The binder covers a surface of strands and loops on a signal peptide and transmembrane protein from Pirellulaceae. It is a nanobody, and it meets this surface with all three CDR loops and part of its framework. Nothing here is measured in a lab: structures and outcomes alike are computed predictions.

Target: MWQFQDFAAPTPGAARDQSAGQCYTAHWNADGHDWVCHTAGGSNGISFGDPDGSLHVSLLPVGDDTLPVATEQSIRGDVWNVTLPQGDSQYSLRLALRVIEATETRLVIEPTLSIQTLLLDTHPTLDLTALGDCGAIFDEGDTLGDGSPPISTVKLHGETGSIAVLLAPTDAPFTTDLRREGHLQLRLFGEFLEKGVIRKARPWIVLDRSKQGISESELQAYLKRLGETPLPLTA

Starting binder: QVQLQESGGGLVQPGGSLRLSCAASGSDDILLFNGWYRQPPGKQREWVATIYSFGVPYYADSVKGRFAISRDNAKNTVYLQMNDLKPEDTAVYYCNAKGRFSSSWGQGTQVTVSS

Folding the sequences together gives this model.
Amino acid sequence: MWQFQDFAAPTPGAARDQSAGQCYTAHWNADGHDWVCHTAGGSNGISFGDPDGSLHVSLLPVGDDTLPVATEQSIRGDVWNVTLPQGDSQYSLRLALRVIEATETRLVIEPTLSIQTLLLDTHPTLDLTALGDCGAIFDEGDTLGDGSPPISTVKLHGETGSIAVLLAPTDAPFTTDLRREGHLQLRLFGEFLEKGVIRKARPWIVLDRSKQGISESELQAYLKRLGETPLPLTA
Amino acid sequence: QVQLQESGGGLVQPGGSLRLSCAASGSDDILLFNGWYRQPPGKQREWVATIYSFGVPYYADSVKGRFAISRDNAKNTVYLQMNDLKPEDTAVYYCNAKGRFSSSWGQGTQVTVSS
């Protein structure tokens, strides 16, 4: 179950270094291991993974852009919700982060991202990123042909564990694979966003701390489950 | 290329305090987080603390309530305040930094807690 994180001075000299508004945080304890998420919006985006950062995924603005400032969080069942109103940004963002599966060694999450704009002629983008440890490598599976079909899975495996992203047919054609050696980077959105229209992206993300990693059969099973999961209704 | 330089290690009696520093130089990448790790004699390196952007800290259970991680953006320096030190805190302490495009480790600083 998601729980809010309390940072009220639990240690001497409580860490503080911020240039944005309030930071919103939550954690999920699975058999003694905490999985964490946090954001204030802005240039540092939204983060989730292990507390130590060894398995860490970010949703980051592209280039010199910034996310809107986060102003609100809530927990509803297994979903952590964050609202990032547009303000001076090109778009507003709402995050609903649902836990699909959580154990001491594995987290499977569904970030549902909803964007909307009050502007004319916008093309919002957002990068889903993870930087692997030294020597981390991608799988070489050719599941849909060389560079032609939409991407369905991307997996980065290293000494600290594995990170995989799964894309249903409703997301894959609208996602750009910008991976580099040891660096997972998937660009979400980017198409014209008509004023007042809500557009969504809903990848699944698997974080696994084990040395065995995430098997191909597990990835295919998750991808099937993702495809069978109805897309949330608008608003 | 980011270079990290730790300082502040030394010999201290049980119950004492030390403050470690980790100064970063040579990078224009946006910093996502900094961490401290330690390697006790004859043991594997273990996580101590991490500070994320906006000042959000996380601690290993063994140091909660005794250690505090902080960051000074103007000096591009991360600190680890270590209070109520115990013999089991004896280790080489390493800092790291992770940006959008790269990560780096320091060379380490020795902390010895002994009577």

Numbering runs sequentially along each chain, not by an antibody scheme. Every mutation is in the binder and is made on the working design, the best so far.

## Design 1

With S53G/R100E, is the binder predicted to become less sticky toward the target?

Result: No, stickier, and this becomes the working design. In CDR2, glycine gives up serine's hydrogen bond to target N44. In CDR3, E100 still rests on target L60 but trades a bond to the target's S43 backbone for one from its own backbone to target H183. The gain comes despite a like charge nearby, target D127, and neither mutation can be credited alone.

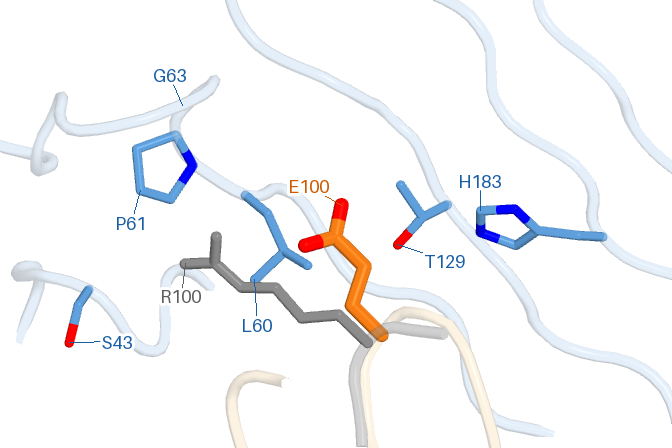
R100E near target S43, L60 and H183, with the old side chain gray, the new one orange and target residues blue. These views use one predicted model apiece and draw its polar contacts as dashes; only those that persist from model to model count as bonds in the text.

## Design 2

Rank F54L/G55V against the working design: which should bind more strongly?

Result: The working design, by a wide predicted margin. CDR2's F54 lies against target C23, H38, T39, A40 and N44, whereas leucine only grazes N44. V55 reaches target C23, but the binder shifts and its Y52 loses its hydrogen bonds to the target backbone. Either mutation could be responsible.

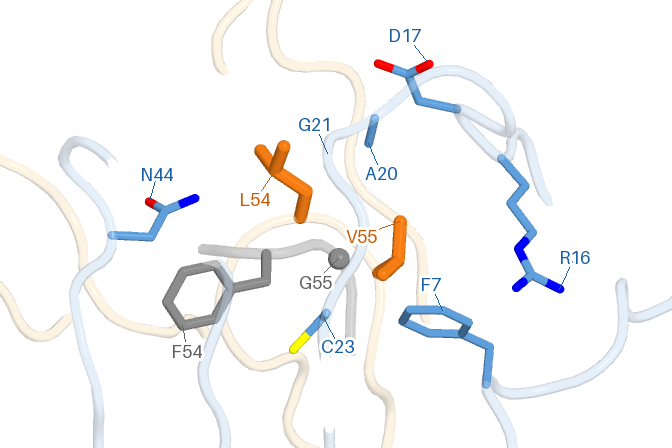
F54L/G55V near target F7, C23 and N44.

## Design 3

Should F54Q bind the target worse than the working design?

Result: Yes, far worse in the prediction, which finds no reliable placement for the binder. A flexible, polar glutamine is probably a poor substitute for a ring against target C23, H38 and A40.

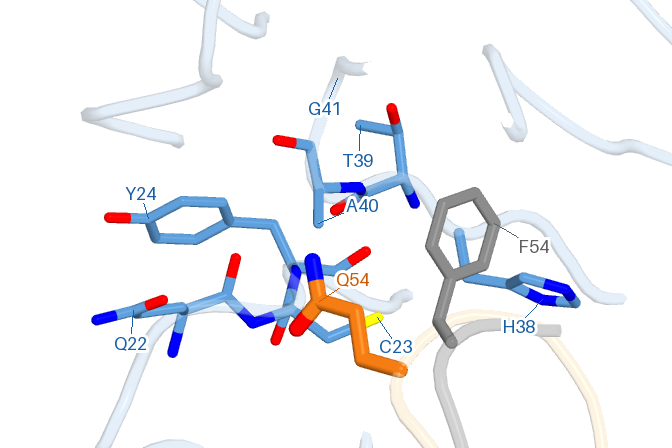
F54Q, laid onto the earlier pose, near target C23, H38 and A40.

## Design 4

Is I30R predicted to enhance affinity, reduce it or be neutral?

Result: It enhances predicted affinity and is carried forward. CDR1's isoleucine only brushes target S43. Arginine hydrogen-bonds to the target backbone at S43, P61 and G63 and lies along L60 and P61. Its reach and multiple donors likely outweigh the contacts that binder F54 loses with target C23, H38 and T39.

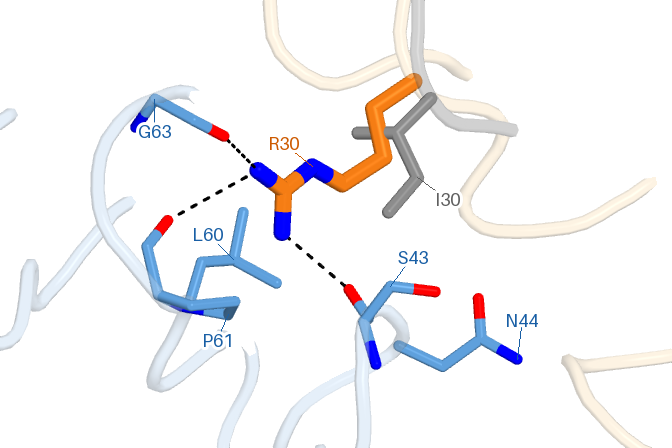
I30R near target S43, L60, P61 and G63.

## Design 5

Suppose F33Y were present. Would the predicted binding be poorer?

Result: Yes, poorer. This CDR1 ring stays against target G53 and H56, and its new hydroxyl bonds to the target's G53 backbone. The contacts do not explain the loss, though taking a hydroxyl out of water may cost more than the bond repays.

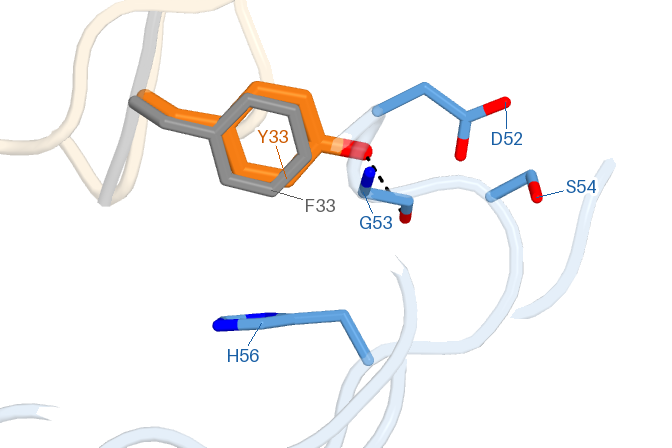
F33Y near target G53 and H56.

## Design 6

Is the binder expected to bind worse after Y52F/F54P?

Result: No, it is predicted to bind better, and both CDR2 mutations stay. F52 loses tyrosine's bonds to the target backbone at D50, P51 and G53, but keeps target H38 and H56 and now presses on P51. At position 54, contact with target S19, A40 and N44 becomes contact with C23, H38 and N44. Binder V56 also gains target H38. Proline may steady the loop, though its effect is not isolated.

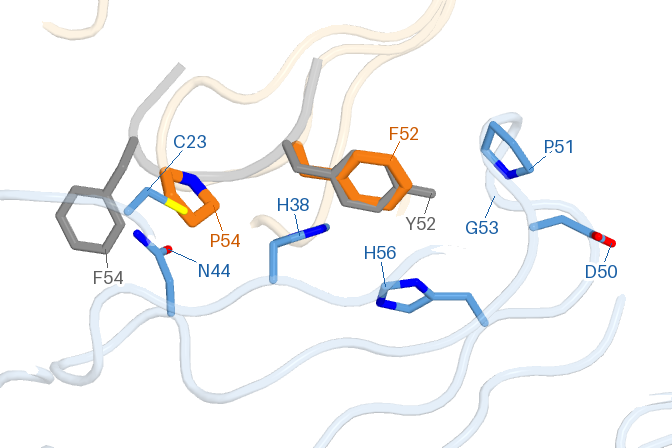
Y52F/F54P near target C23, H38, P51 and H56.

## Design 7

Does R30N make the modelled binder less sticky?

Result: Yes, less sticky in the model. Asparagine keeps the bond to the target's S43 backbone but loses target L60, P61 and G63, presumably because it is too short. The binder shifts, and although its Y37 gains a bond to target D52, its T50 loses one.

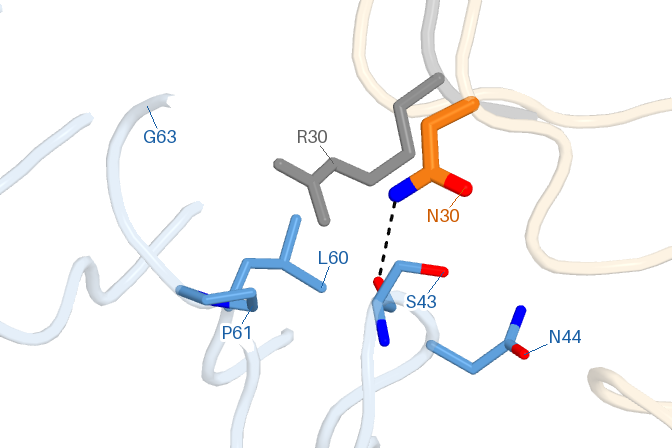
R30N near target S43, P61 and G63.

## Design 8

Which ranks higher in predicted binding, F52Y/G53S or the working design?

Result: Neither; they look equivalent, so the working design stands. Y52 again bonds to the target backbone at D50, P51 and G53, and S53 to target N44. Together these restored bonds bring no evident gain, which hints that proline matters in design 6.

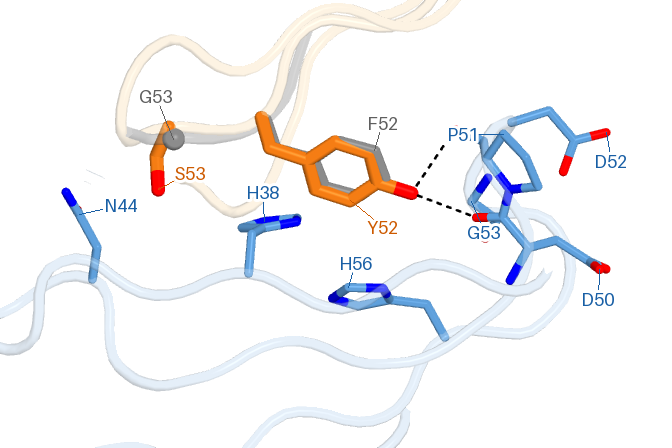
F52Y/G53S near target N44, D50, P51 and G53.

## Design 9

Should T50M be expected to bind worse than the working design?

Result: Yes, predicted binding is worse. CDR2's threonine both touches target D52 and hydrogen-bonds to its backbone, while methionine only touches it. Some contacts form elsewhere, but binder F52 loses target P51 and H56. A small hydroxyl-bearing side chain seems to fit better here.

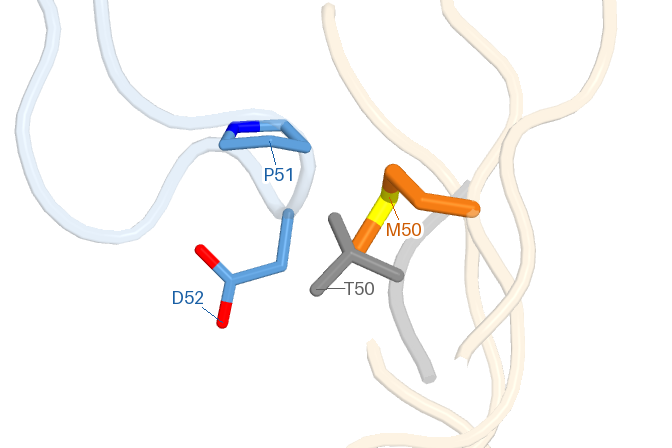
T50M near target P51 and D52.

## Design 10

How would you classify the predicted effect of L32R/Y58P on affinity?

Result: Strongly affinity-reducing, with no trustworthy complex modelled. In the working design, CDR1's L32 sits against target H56 and L60, and CDR2's Y58 against target V36 and P51. Putting a charge in the first spot or removing the aromatic ring from the second could each spoil largely nonpolar packing.

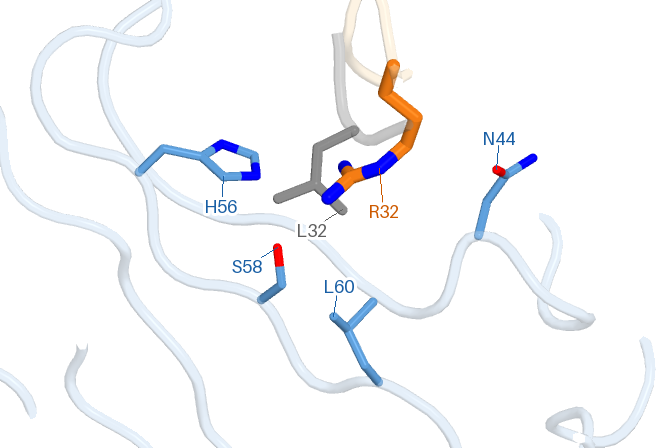
L32R, laid onto the earlier pose, near target H56 and L60.

## Design 11

Suppose the binder carried Y58A/F101I. Would it be a poorer binder?

Result: Yes, it is predicted to be much poorer. A58 keeps target P51 but loses V36. In CDR3, F101 rests on target H183, whereas isoleucine only skims H183 and L131. The binder shifts, plausibly for want of broad aromatic faces, though the two losses cannot be separated.

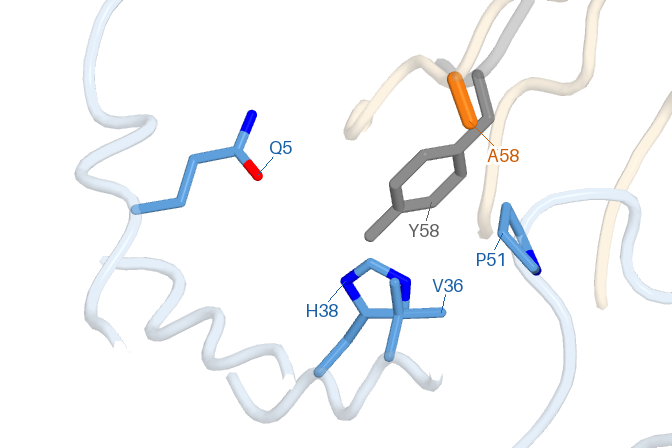
Y58A near target V36 and P51.

## Design 12

Is binding expected to be worse after G53D/E100D?

Result: Yes, the prediction is far worse. D53 gains a hydrogen bond to target N44. D100 keeps glutamate's contacts with target L60 and H183 and adds another bond to H183. These contacts leave the drop unexplained; the added charge at position 53 or the loss of glycine's flexibility might contribute.

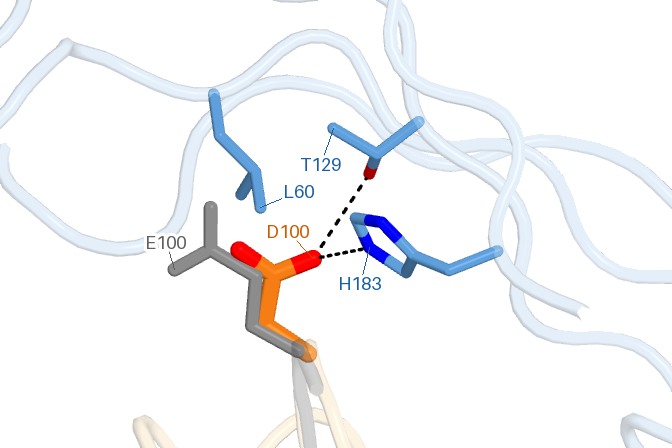
E100D near target L60, T129 and H183.

## Design 13

With T50L/P54F, does the binder become less sticky in the model?

Result: Yes, much less sticky as modelled. F54 keeps proline's partners and adds target T39, A40 and G45. However, L50 cannot make threonine's bond to the target's D52 backbone, and binder F52 loses target P51. That echoes T50M, although removing proline may also hurt.

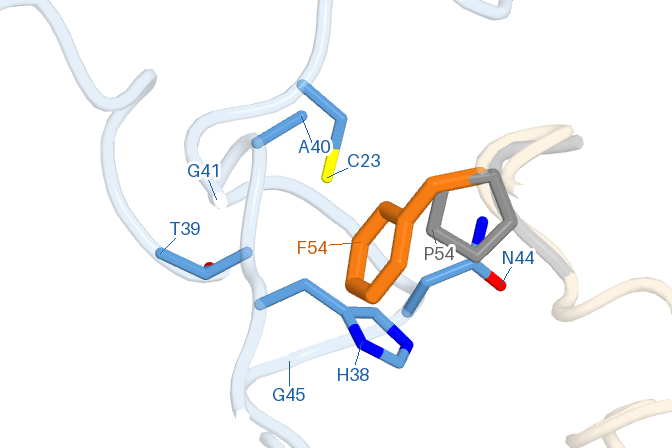
P54F near target C23, H38, A40 and N44.

## Design 14

Rank F33Y/F52Y against the working design: which should bind more strongly?

Result: The working design is predicted to be stronger. Both new hydroxyls bond to the target's G53 backbone, and Y52 also reaches target D50 and P51, but binder T50 loses its hold on target D52. Since F33Y loses ground alone, it is the likelier cause.

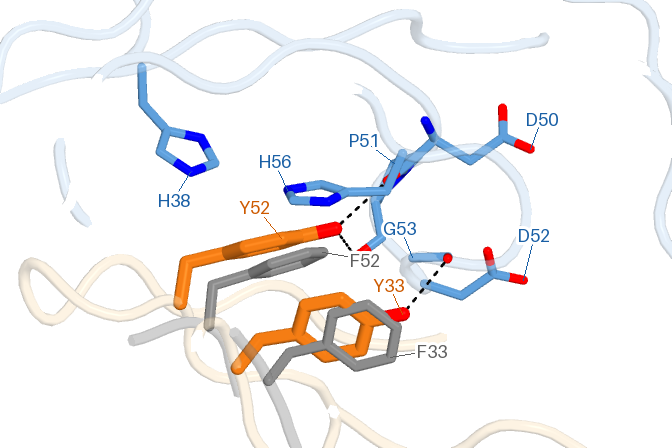
F33Y/F52Y near target D50, P51, G53 and H56.

## Design 15

Should F101W bind worse than the working design?

Result: No, predicted binding is about the same, and F101 stays. Tryptophan keeps target H183 and extends to R180 and Q185. There appears to be room for a larger ring, but little reward.

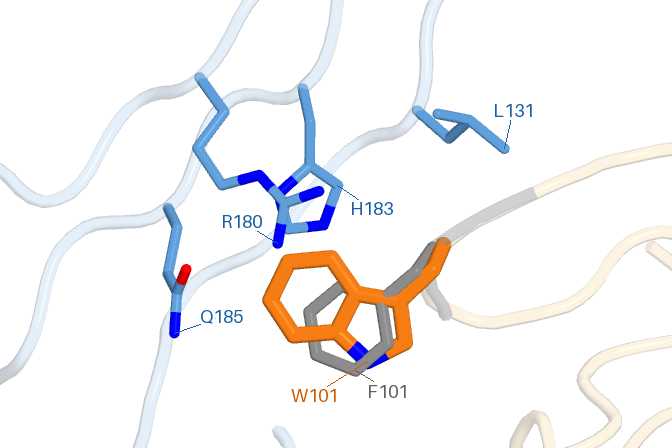
F101W near target R180, H183 and Q185.

## Design 16

Is T50I/K98P expected to be affinity-enhancing, affinity-reducing or neutral?

Result: It sharply reduces predicted affinity, and no dependable pose emerges. Isoleucine lacks the hydroxyl that T50 offers target D52. CDR3's K98 lies against target L131 and bonds to its backbone, which proline's side chain cannot do. Either loss could matter.

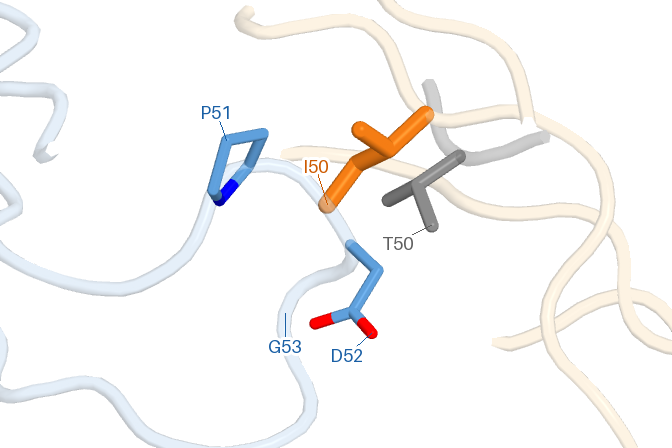
T50I, laid onto the earlier pose, near target P51, D52 and G53.

## The best design

Design 6 is the best overall. It carries I30R/Y52F/S53G/F54P/R100E, has a confidently modelled interface and is predicted to bind far better than the start.

Sequence: QVQLQESGGGLVQPGGSLRLSCAASGSDDRLLFNGWYRQPPGKQREWVATIFGPGVPYYADSVKGRFAISRDNAKNTVYLQMNDLKPEDTAVYYCNAKGEFSSSWGQGTQVTVSS

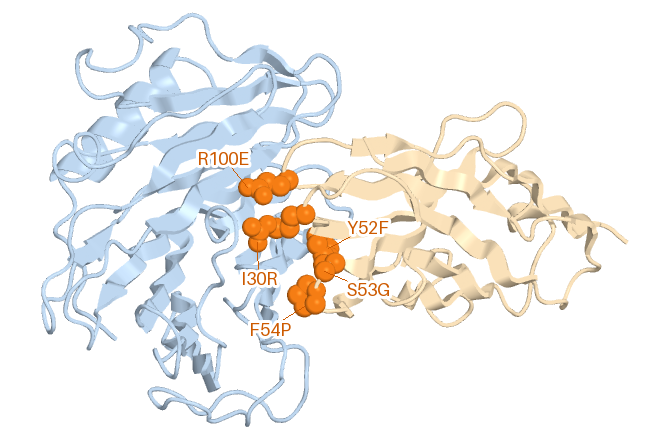
The whole complex, with the target pale blue, the binder pale orange and side chains that differ from the start as orange spheres.

## What this target wants

The predictions favor a long hydrogen-bond donor, arginine, at binder position 30 to reach the target backbone at S43, P61 and G63, and a small hydroxyl, threonine, at 50 for target D52. They favor phenylalanine at 33 against target G53 and H56, an aromatic ring at 52 against target H38 and H56, and proline at 54 against target C23 and H38. At 101, phenylalanine and tryptophan serve about equally on target H183.

Binder L32, Y58 and K98 also look worth keeping, on target H56 and L60, V36 and P51, and L131 respectively, and so do binder G53 and E100. All of these change only in pairs, so their individual importance is uncertain.

The predictions disfavor asparagine at 30, tyrosine at 33, larger nonpolar side chains at 50, glutamine at 54 and the aspartate pair at 53 and 100. On this surface, extra hydrogen bonds or broader contact do not by themselves improve predicted binding.